The target is a peptidylprolyl isomerase: MIEGTGASPTVSDTVEVHYHGTLTDGTVFDSSVDRGATIKFGLGQVIKGWQEGLAMMKEGGKATLVIPSELAYGDNGSGGAVPPGATLKFEVELFKVNP

The starting design is an 87-residue minibinder: MKYLKVLEEAKKEGLSPIEIFVAVVNAMVKNDKVDVEEIEEVLDELAKDMSNDDLRRSIAILGSIFKPTKNTRLFMKRMEELAKERQ

Predicted complex (target, then binder):
Amino acid sequence: MIEGTGASPTVSDTVEVHYHGTLTDGTVFDSSVDRGATIKFGLGQVIKGWQEGLAMMKEGGKATLVIPSELAYGDNGSGGAVPPGATLKFEVELFKVNP
Amino acid sequence: MKYLKVLEEAKKEGLSPIEIFVAVVNAMVKNDKVDVEEIEEVLDELAKDMSNDDLRRSIAILGSIFKPTKNTRLFMKRMEELAKERQ
């Protein structure tokens, strides 16, 4: 894990990240790293586990987020990639806040 | 905010199909008054530039990061339909 030195994002900010998402059994359900390009999105639009996790990070940092289903997709899952009741594990690298 | 305008601006900046998709989702999720036809119109246009991998990855993004809202469910349903039509 690498602690960043820059700004910490808030829910009103846009972030640029790499992420690698796995289920608890190691199954990769999504990864920007595998695609080879970062992704930019507004924190207000994403699951609560991301909002809370990113708020604790600083620009330039890298962290592991372990997000229980209550802060993710709950008992319903996401209809495909994330099954009902799933805990999500994300390796996240935060490159920029408001790029 | 006009959804086709977001797509146009992102293309002018040279964004990849995935980056354009996320930009469109970000713009439309902020707007509570987006209707089904507008979502489908924008996604149909965007899909013309997407590979099968792009479609699959876009569906994964919607179901791995974004909040489960009315708009994200409509996005996911349409992208899944478009992916099936390519078989």
């Amino acid at each position: 894990m690498i602690e960043g030195t820059g700004a910490s994002p808030t829910v009103s900010d846009t972030v640029e990240v790499h992420y690698h998402g796995t289920l608890t059994d190691g199954t990769v359900f999504d990864s920007s790293v595998d695609r080879g390009a970062t992704i930019k999105f507004g924190l207000g639009q994403v699951i609560k586990g991301w909002q809370e996790g990113l708020a604790m990070m600083k620009e330039g940092g890298k962290a592991t987020l372990v997000i229980p289903s209550e802060l993710a997709y709950g008992d319903n899952g996401s209809g495909g990639a994330v099954p009902p009741g799933a805990t999500l594990k994300f390796e996240v690298e935060l490159f920029k806040v408001n790029p | 905010m006009k959804y086709l305008k977001v797509l146009e601006e992102a293309k002018k900046e040279g964004l990849s199909p995935i980056e354009i998709f996320v930009a469109v989702v970000n713009a439309m999720v902020k707007n509570d008054k987006v209707d089904v036809e507008e979502i489908e119109e924008v996604l149909d246009e965007l899909a013309k530039d997407m590979s099968n991998d792009d479609l699959r990855r876009s569906i994964a993004i919607l179901g791995s990061i974004f909040k489960p809202t009315k708009n994200t469910r409509l996005f996911m349903k349409r992208m899944e339909e478009l992916a099936k039509e390519r078989q």

The site on the target combines strand residues Y19, F29, D30, I39, F41 and F90 with helical R35, G44, Q45 and W50 and loop residues V46, I47, Y73 and S78. The binder meets it with helix 2, helix 4 and the loop that follows, resting its I65 against the target's Y19, F41, V46 and W50. All structures and binding effects here come from calculation, not experiment. Every edit is to the binder, and each round is built on and compared with the best design so far.

What happens with N26Y in helix 2 and E80I in helix 5? The pair is a predicted loss, with no reliable placement on the target. N26 lay against the target's F41 and hydrogen-bonded to its G42 backbone, while E80 only grazed its G79. Tyrosine may be too bulky here, but the edits cannot be separated.

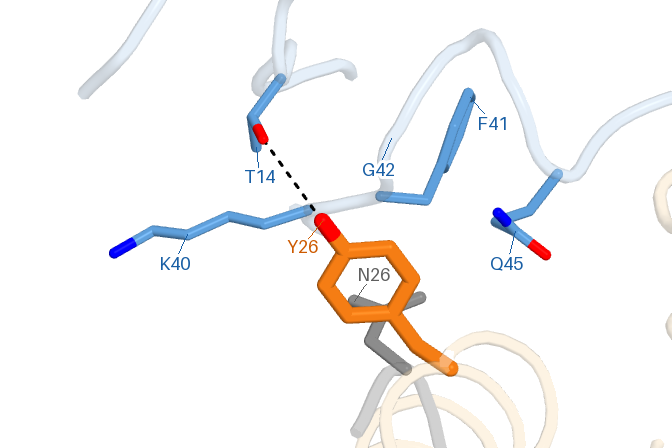
N26Y near the target's F41, G42 and Q45, with the old side chain gray, the new one orange and target residues blue. In every panel, a dashed line is a polar contact in that particular model; the description keeps to bonds found in a majority of the models.

How does P68R, in the loop after helix 4, fare? It is predicted to be very harmful, leaving the binding mode uncertain. P68 rested against the target's Y73. Proline offers that ring a compact nonpolar surface and restrains the loop, and flexible, charged arginine probably does neither as well.

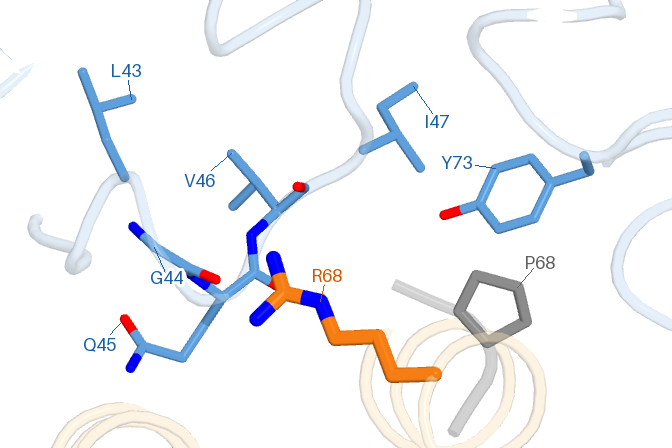
P68R, overlaid on the earlier pose, near the target's V46, I47 and Y73.

What about I18S in helix 2 with K67R in the loop? Together they are predicted to be harmless, though no better, and are not kept. R67 reproduces lysine's hydrogen bonds to the target's G44 and Q45 backbone, plausibly because it is also long and positive. Position 18 gives up a faint contact with target R35, and the binder's F66 leaves target V46.

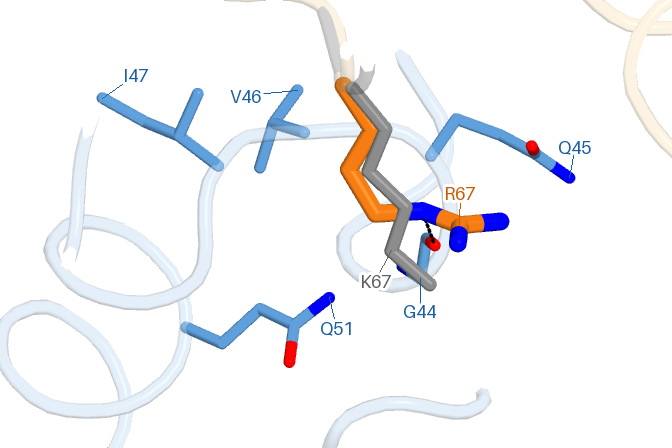
K67R beside the target's G44, Q45 and V46.

What follows from G63A in helix 4 with P68A? The result is a large predicted loss, without a dependable pose. G63's backbone hydrogen-bonded to the target's S78, and P68 met its Y73. Losing proline is a suspect, given P68R, but G63A may contribute.

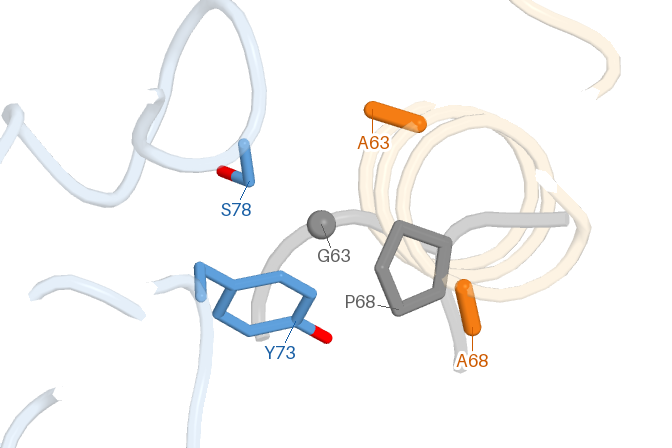
G63A and P68A, overlaid on the earlier pose, with the target's Y73 and S78.

How does I61F in helix 4 compare? It is predicted to be harmful, and the binder's position becomes unclear. I61 fitted against the target's R35 and I39. Both side chains are hydrophobic, so the ring's size or shape is the likely problem.

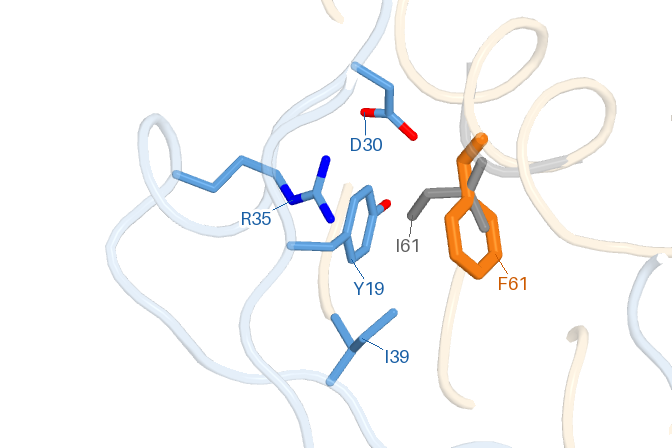
I61F near the target's D30, R35 and I39.

What do E19I in helix 2 and S64E in helix 4 bring? They bring a large predicted loss and no convincing complex. E19 merely brushed the target's T38, whereas S64 touched its F29 and hydrogen-bonded to its D30. Glutamate beside that aspartate could be repelled, although S64E is not tested alone.

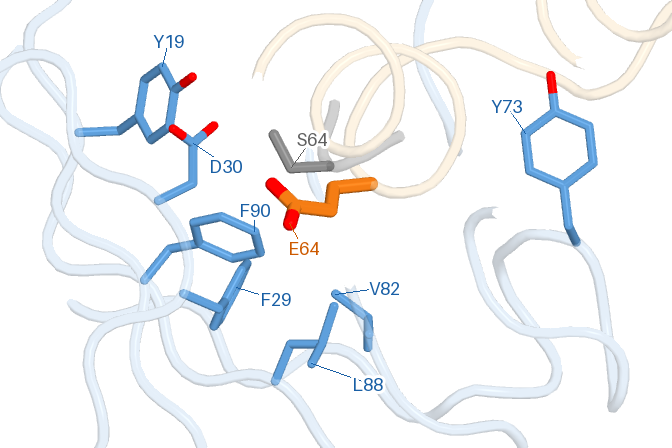
S64E among the target's F29, D30, Y73 and F90.

What if helix 4 takes G63W and S64V? This is a predicted loss, with the pose unresolved. The original residues hydrogen-bonded to the target's S78 and D30, respectively. Tryptophan adds great bulk and valine removes a hydroxyl, and either could matter.

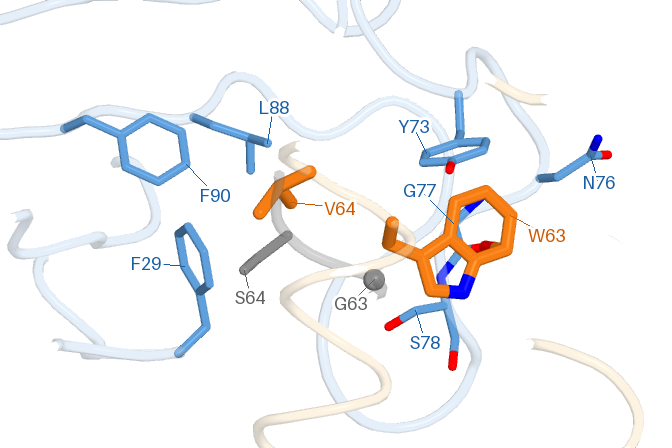
G63W and S64V near the target's F29, Y73 and S78.

What comes of S64T with F66M in the adjoining loop? The pair is a predicted gain and is carried forward. T64 keeps the target's F29 and trades its D30 for V82. M66 keeps the target's Q45 and trades its V46 for F41, which the binder's I61 now also reaches as N26 leaves it. Both edited positions retain their backbone hydrogen bonds to target Y73. An added methyl and a pliable side chain may fit this nonpolar surface better, but neither earns the credit alone.

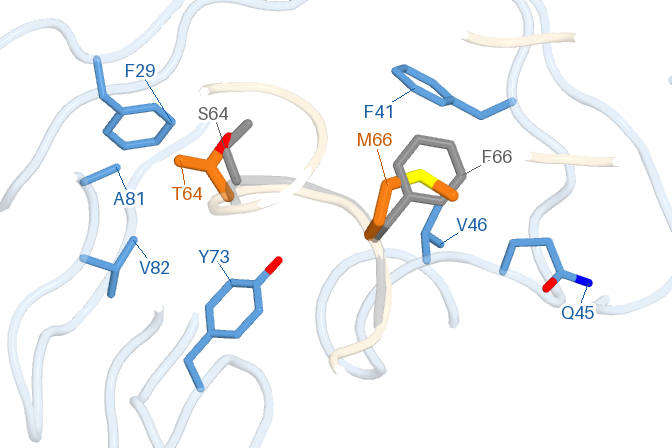
S64T and F66M among the target's F29, F41, Q45, Y73 and V82.

What does G63S do? It is predicted to be harmless but no improvement, so glycine stays. The backbone hydrogen bond to the target's S78 survives, while the binder's R57 loses one to target S31. There seems to be room for a small side chain.

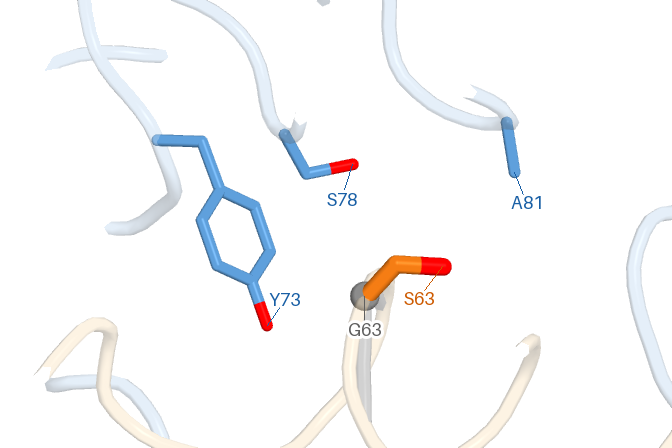
G63S near the target's Y73, S78 and A81.

How do L62Q in helix 4 and M76I in helix 5 fare? They are predicted to be harmful. Before and after, position 62 only skims the target's Y73 and position 76 its S78, with I76 adding a faint touch on its G79. These contacts do not explain the result.

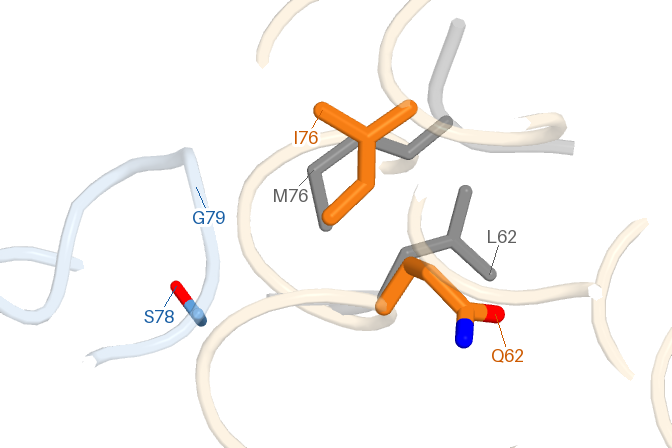
L62Q and M76I with the target's S78 and G79.

What about E19Q with R57I in helix 4? This pair is a predicted gain, and both edits are kept. Q19 turns a marginal contact with the target's T38 into a hydrogen bond to its backbone. R57 had a salt bridge with target D30 and a hydrogen bond to the S31 backbone, but sat near the target's positive R35. I57 gives up those bonds and still leans on R35. Elsewhere, the binder's N26 regains target F41 and A60 leaves target D30. Relief of repulsion, the new hydrogen bond or both may be responsible.

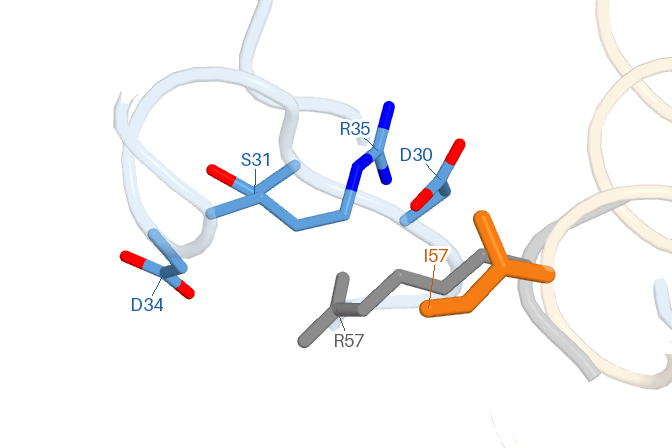
R57I beside the target's D30, S31 and R35.

What does I57L change? It gives a predicted loss. Both isomers lie against the target's R35, so the contacts offer no explanation, though isoleucine's branching may fit better.

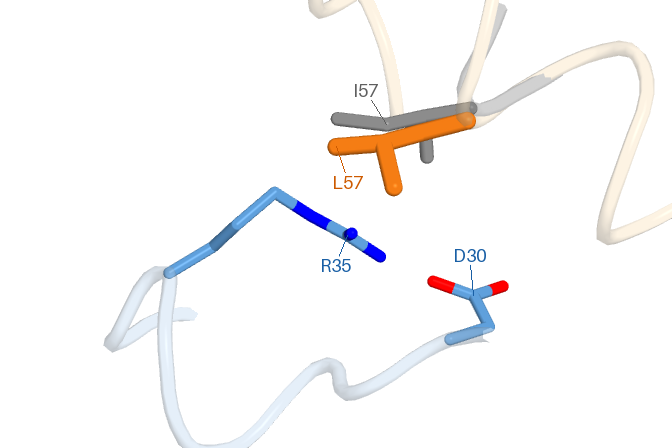
I57L beside the target's D30 and R35.

What happens with V22M in helix 2 and K67F? They are predicted to be very harmful, and no clear pose emerges. V22 nestled against the target's I39 and F41, where methionine could be too long. Phenylalanine lacks the amino group that let K67 bond to the target's G44 backbone. Either could be responsible.

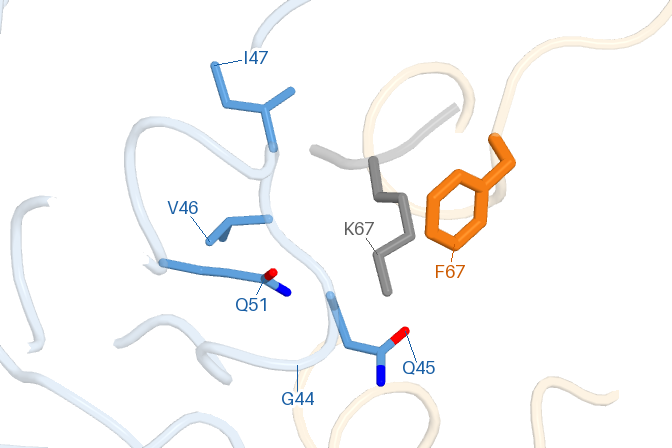
K67F, overlaid on the earlier pose, near the target's G44, Q45 and V46.

How does I18T with P68M turn out? It is a large predicted loss, with an uncertain placement. I18 by now rested on the target's R35, and P68 on its Y73. Even a nonpolar substitute may fail to replace proline's rigidity, although I18T clouds that inference.

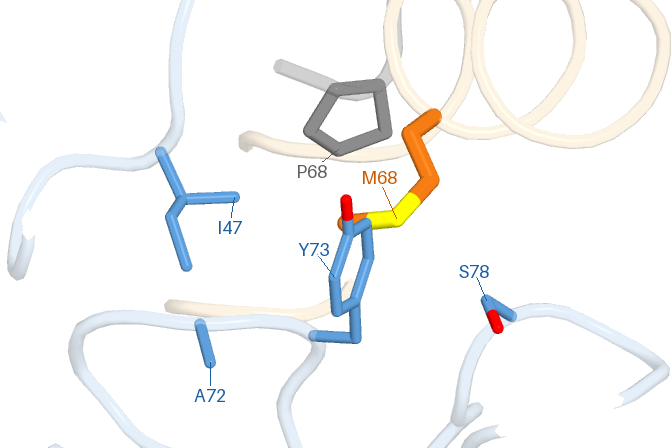
P68M, overlaid on the earlier pose, near the target's I47, Y73 and S78.

What is the effect of L62Y? It is predicted to be helpful and is carried forward. Where leucine hardly reached the target's Y73, the backbone of Y62 hydrogen-bonds to it. The binder's Q19 moves its hydrogen bond from target T38 to the K40 backbone, V22 gains a backbone bond to target Q45, and N26 lets go of target K40 and F41. The new ring may act indirectly, by adjusting how the binder sits.

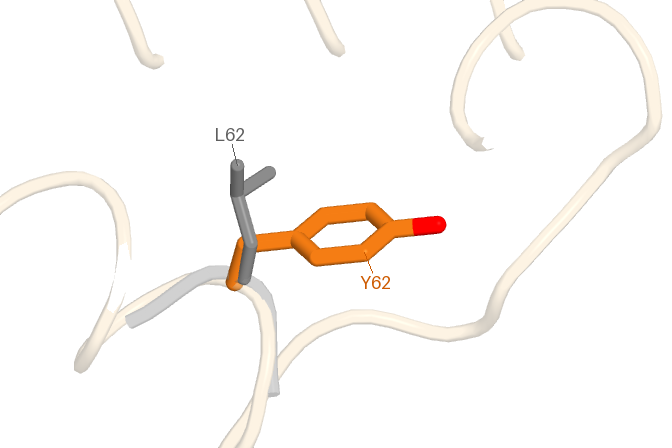
L62Y, with no target residue close enough to be drawn.

What do N52T in helix 4 and M76T in helix 5 do? They produce a large predicted loss. Neither position holds a lasting target contact before or after, yet the binder's Q19 slips back from target K40 to T38 and V22 loses its bond to target Q45. Threonine is a poor helix former and might disturb the scaffold, but the cause is unclear.

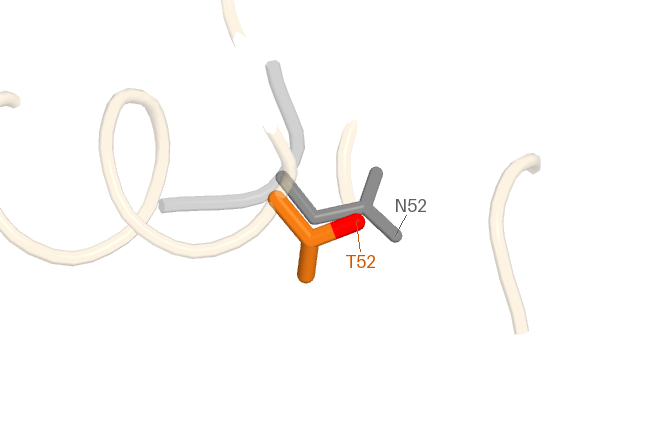
N52T, with no target residue close enough to be drawn.

How does K67E fare alone? It is predicted to be very harmful, leaving no trustworthy pose. Lysine donated a hydrogen bond to the target's G44 backbone. Glutamate cannot, and its negative charge probably suits a backbone carbonyl poorly.

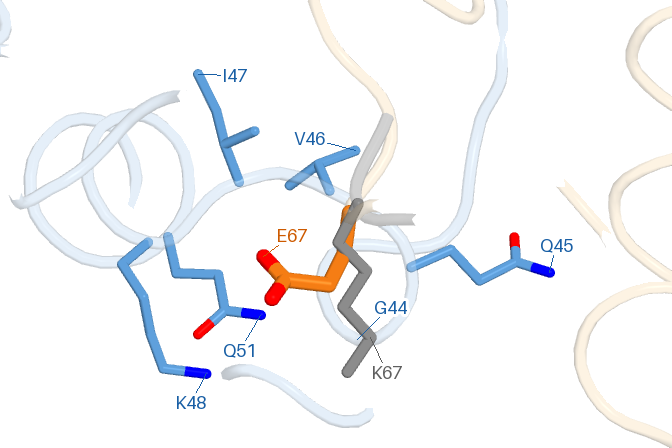
K67E near the target's G44, Q45, V46 and K48.

What if K67E is paired with the loop edit K33E? This too is a large predicted loss. Position 33 stays clear of the target. E67 keeps the backbone pairing with target Q45 and touches V46, but the bond to G44 is gone, supporting the need for a donor. The binder's Q19 also loses target K40.

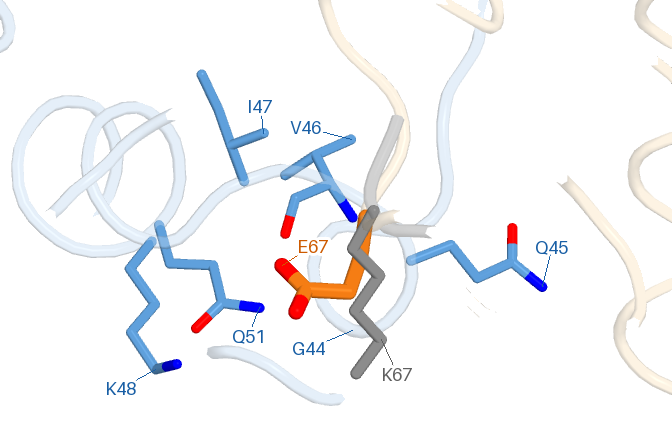
K67E beside the target's G44, Q45, V46 and K48.

And K67E with the loop edit D32G? The predicted loss is again large, and the pose is unsettled. D32 had no persistent target contact, and K67E, which removes the donor to target G44, is enough to account for the outcome.

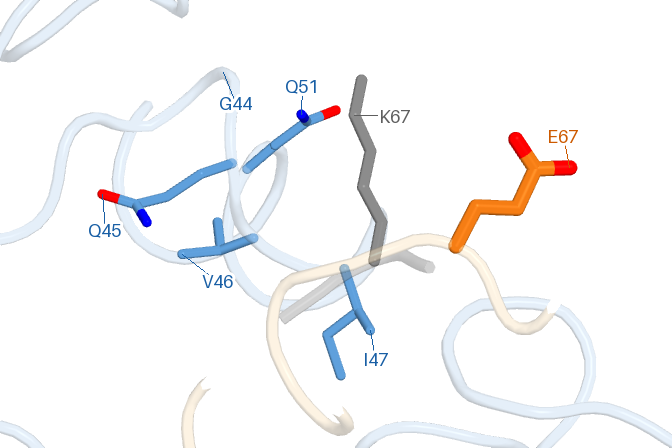
K67E, overlaid on the earlier pose, near the target's G44, Q45 and V46.

The best design overall carries E19Q, R57I, L62Y, S64T and F66M, a large predicted gain over the start with a confidently modelled interface: MKYLKVLEEAKKEGLSPIQIFVAVVNAMVKNDKVDVEEIEEVLDELAKDMSNDDLRISIAIYGTIMKPTKNTRLFMKRMEELAKERQ

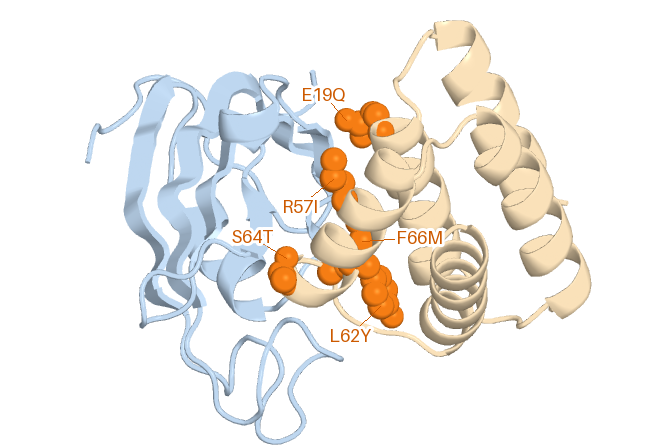
The final complex, with the target pale blue, the binder pale orange and side chains that differ from the start as orange spheres.

The predictions favor a hydrophobic center held by backbone hydrogen bonds. The binder's I65, never varied, sits among the target's Y19, F41, V46, W50 and F90 and pairs with its I47 backbone, while the backbone of binder residues 62 and 64 to 66 bonds to target Y73. Around this, they favor nonpolar V22, I61 and M66 against target F41, small T64 against target F29, and isoleucine at 57 beside target R35. The binder does best with glycine or serine at 63, tyrosine at 62, a long positive donor at 67 for the target's G44 backbone, and proline at 68. Neutral Q19 reaches the target's K40 backbone, though it, I57, T64 and M66 were each introduced as part of a pair.

The predictions argue against glutamate at 67, replacing P68, phenylalanine at 61 and leucine at 57. With less certainty, they discourage added bulk at 22, 26 and 63, an acid at 64, and treating binder positions away from the interface as free to change.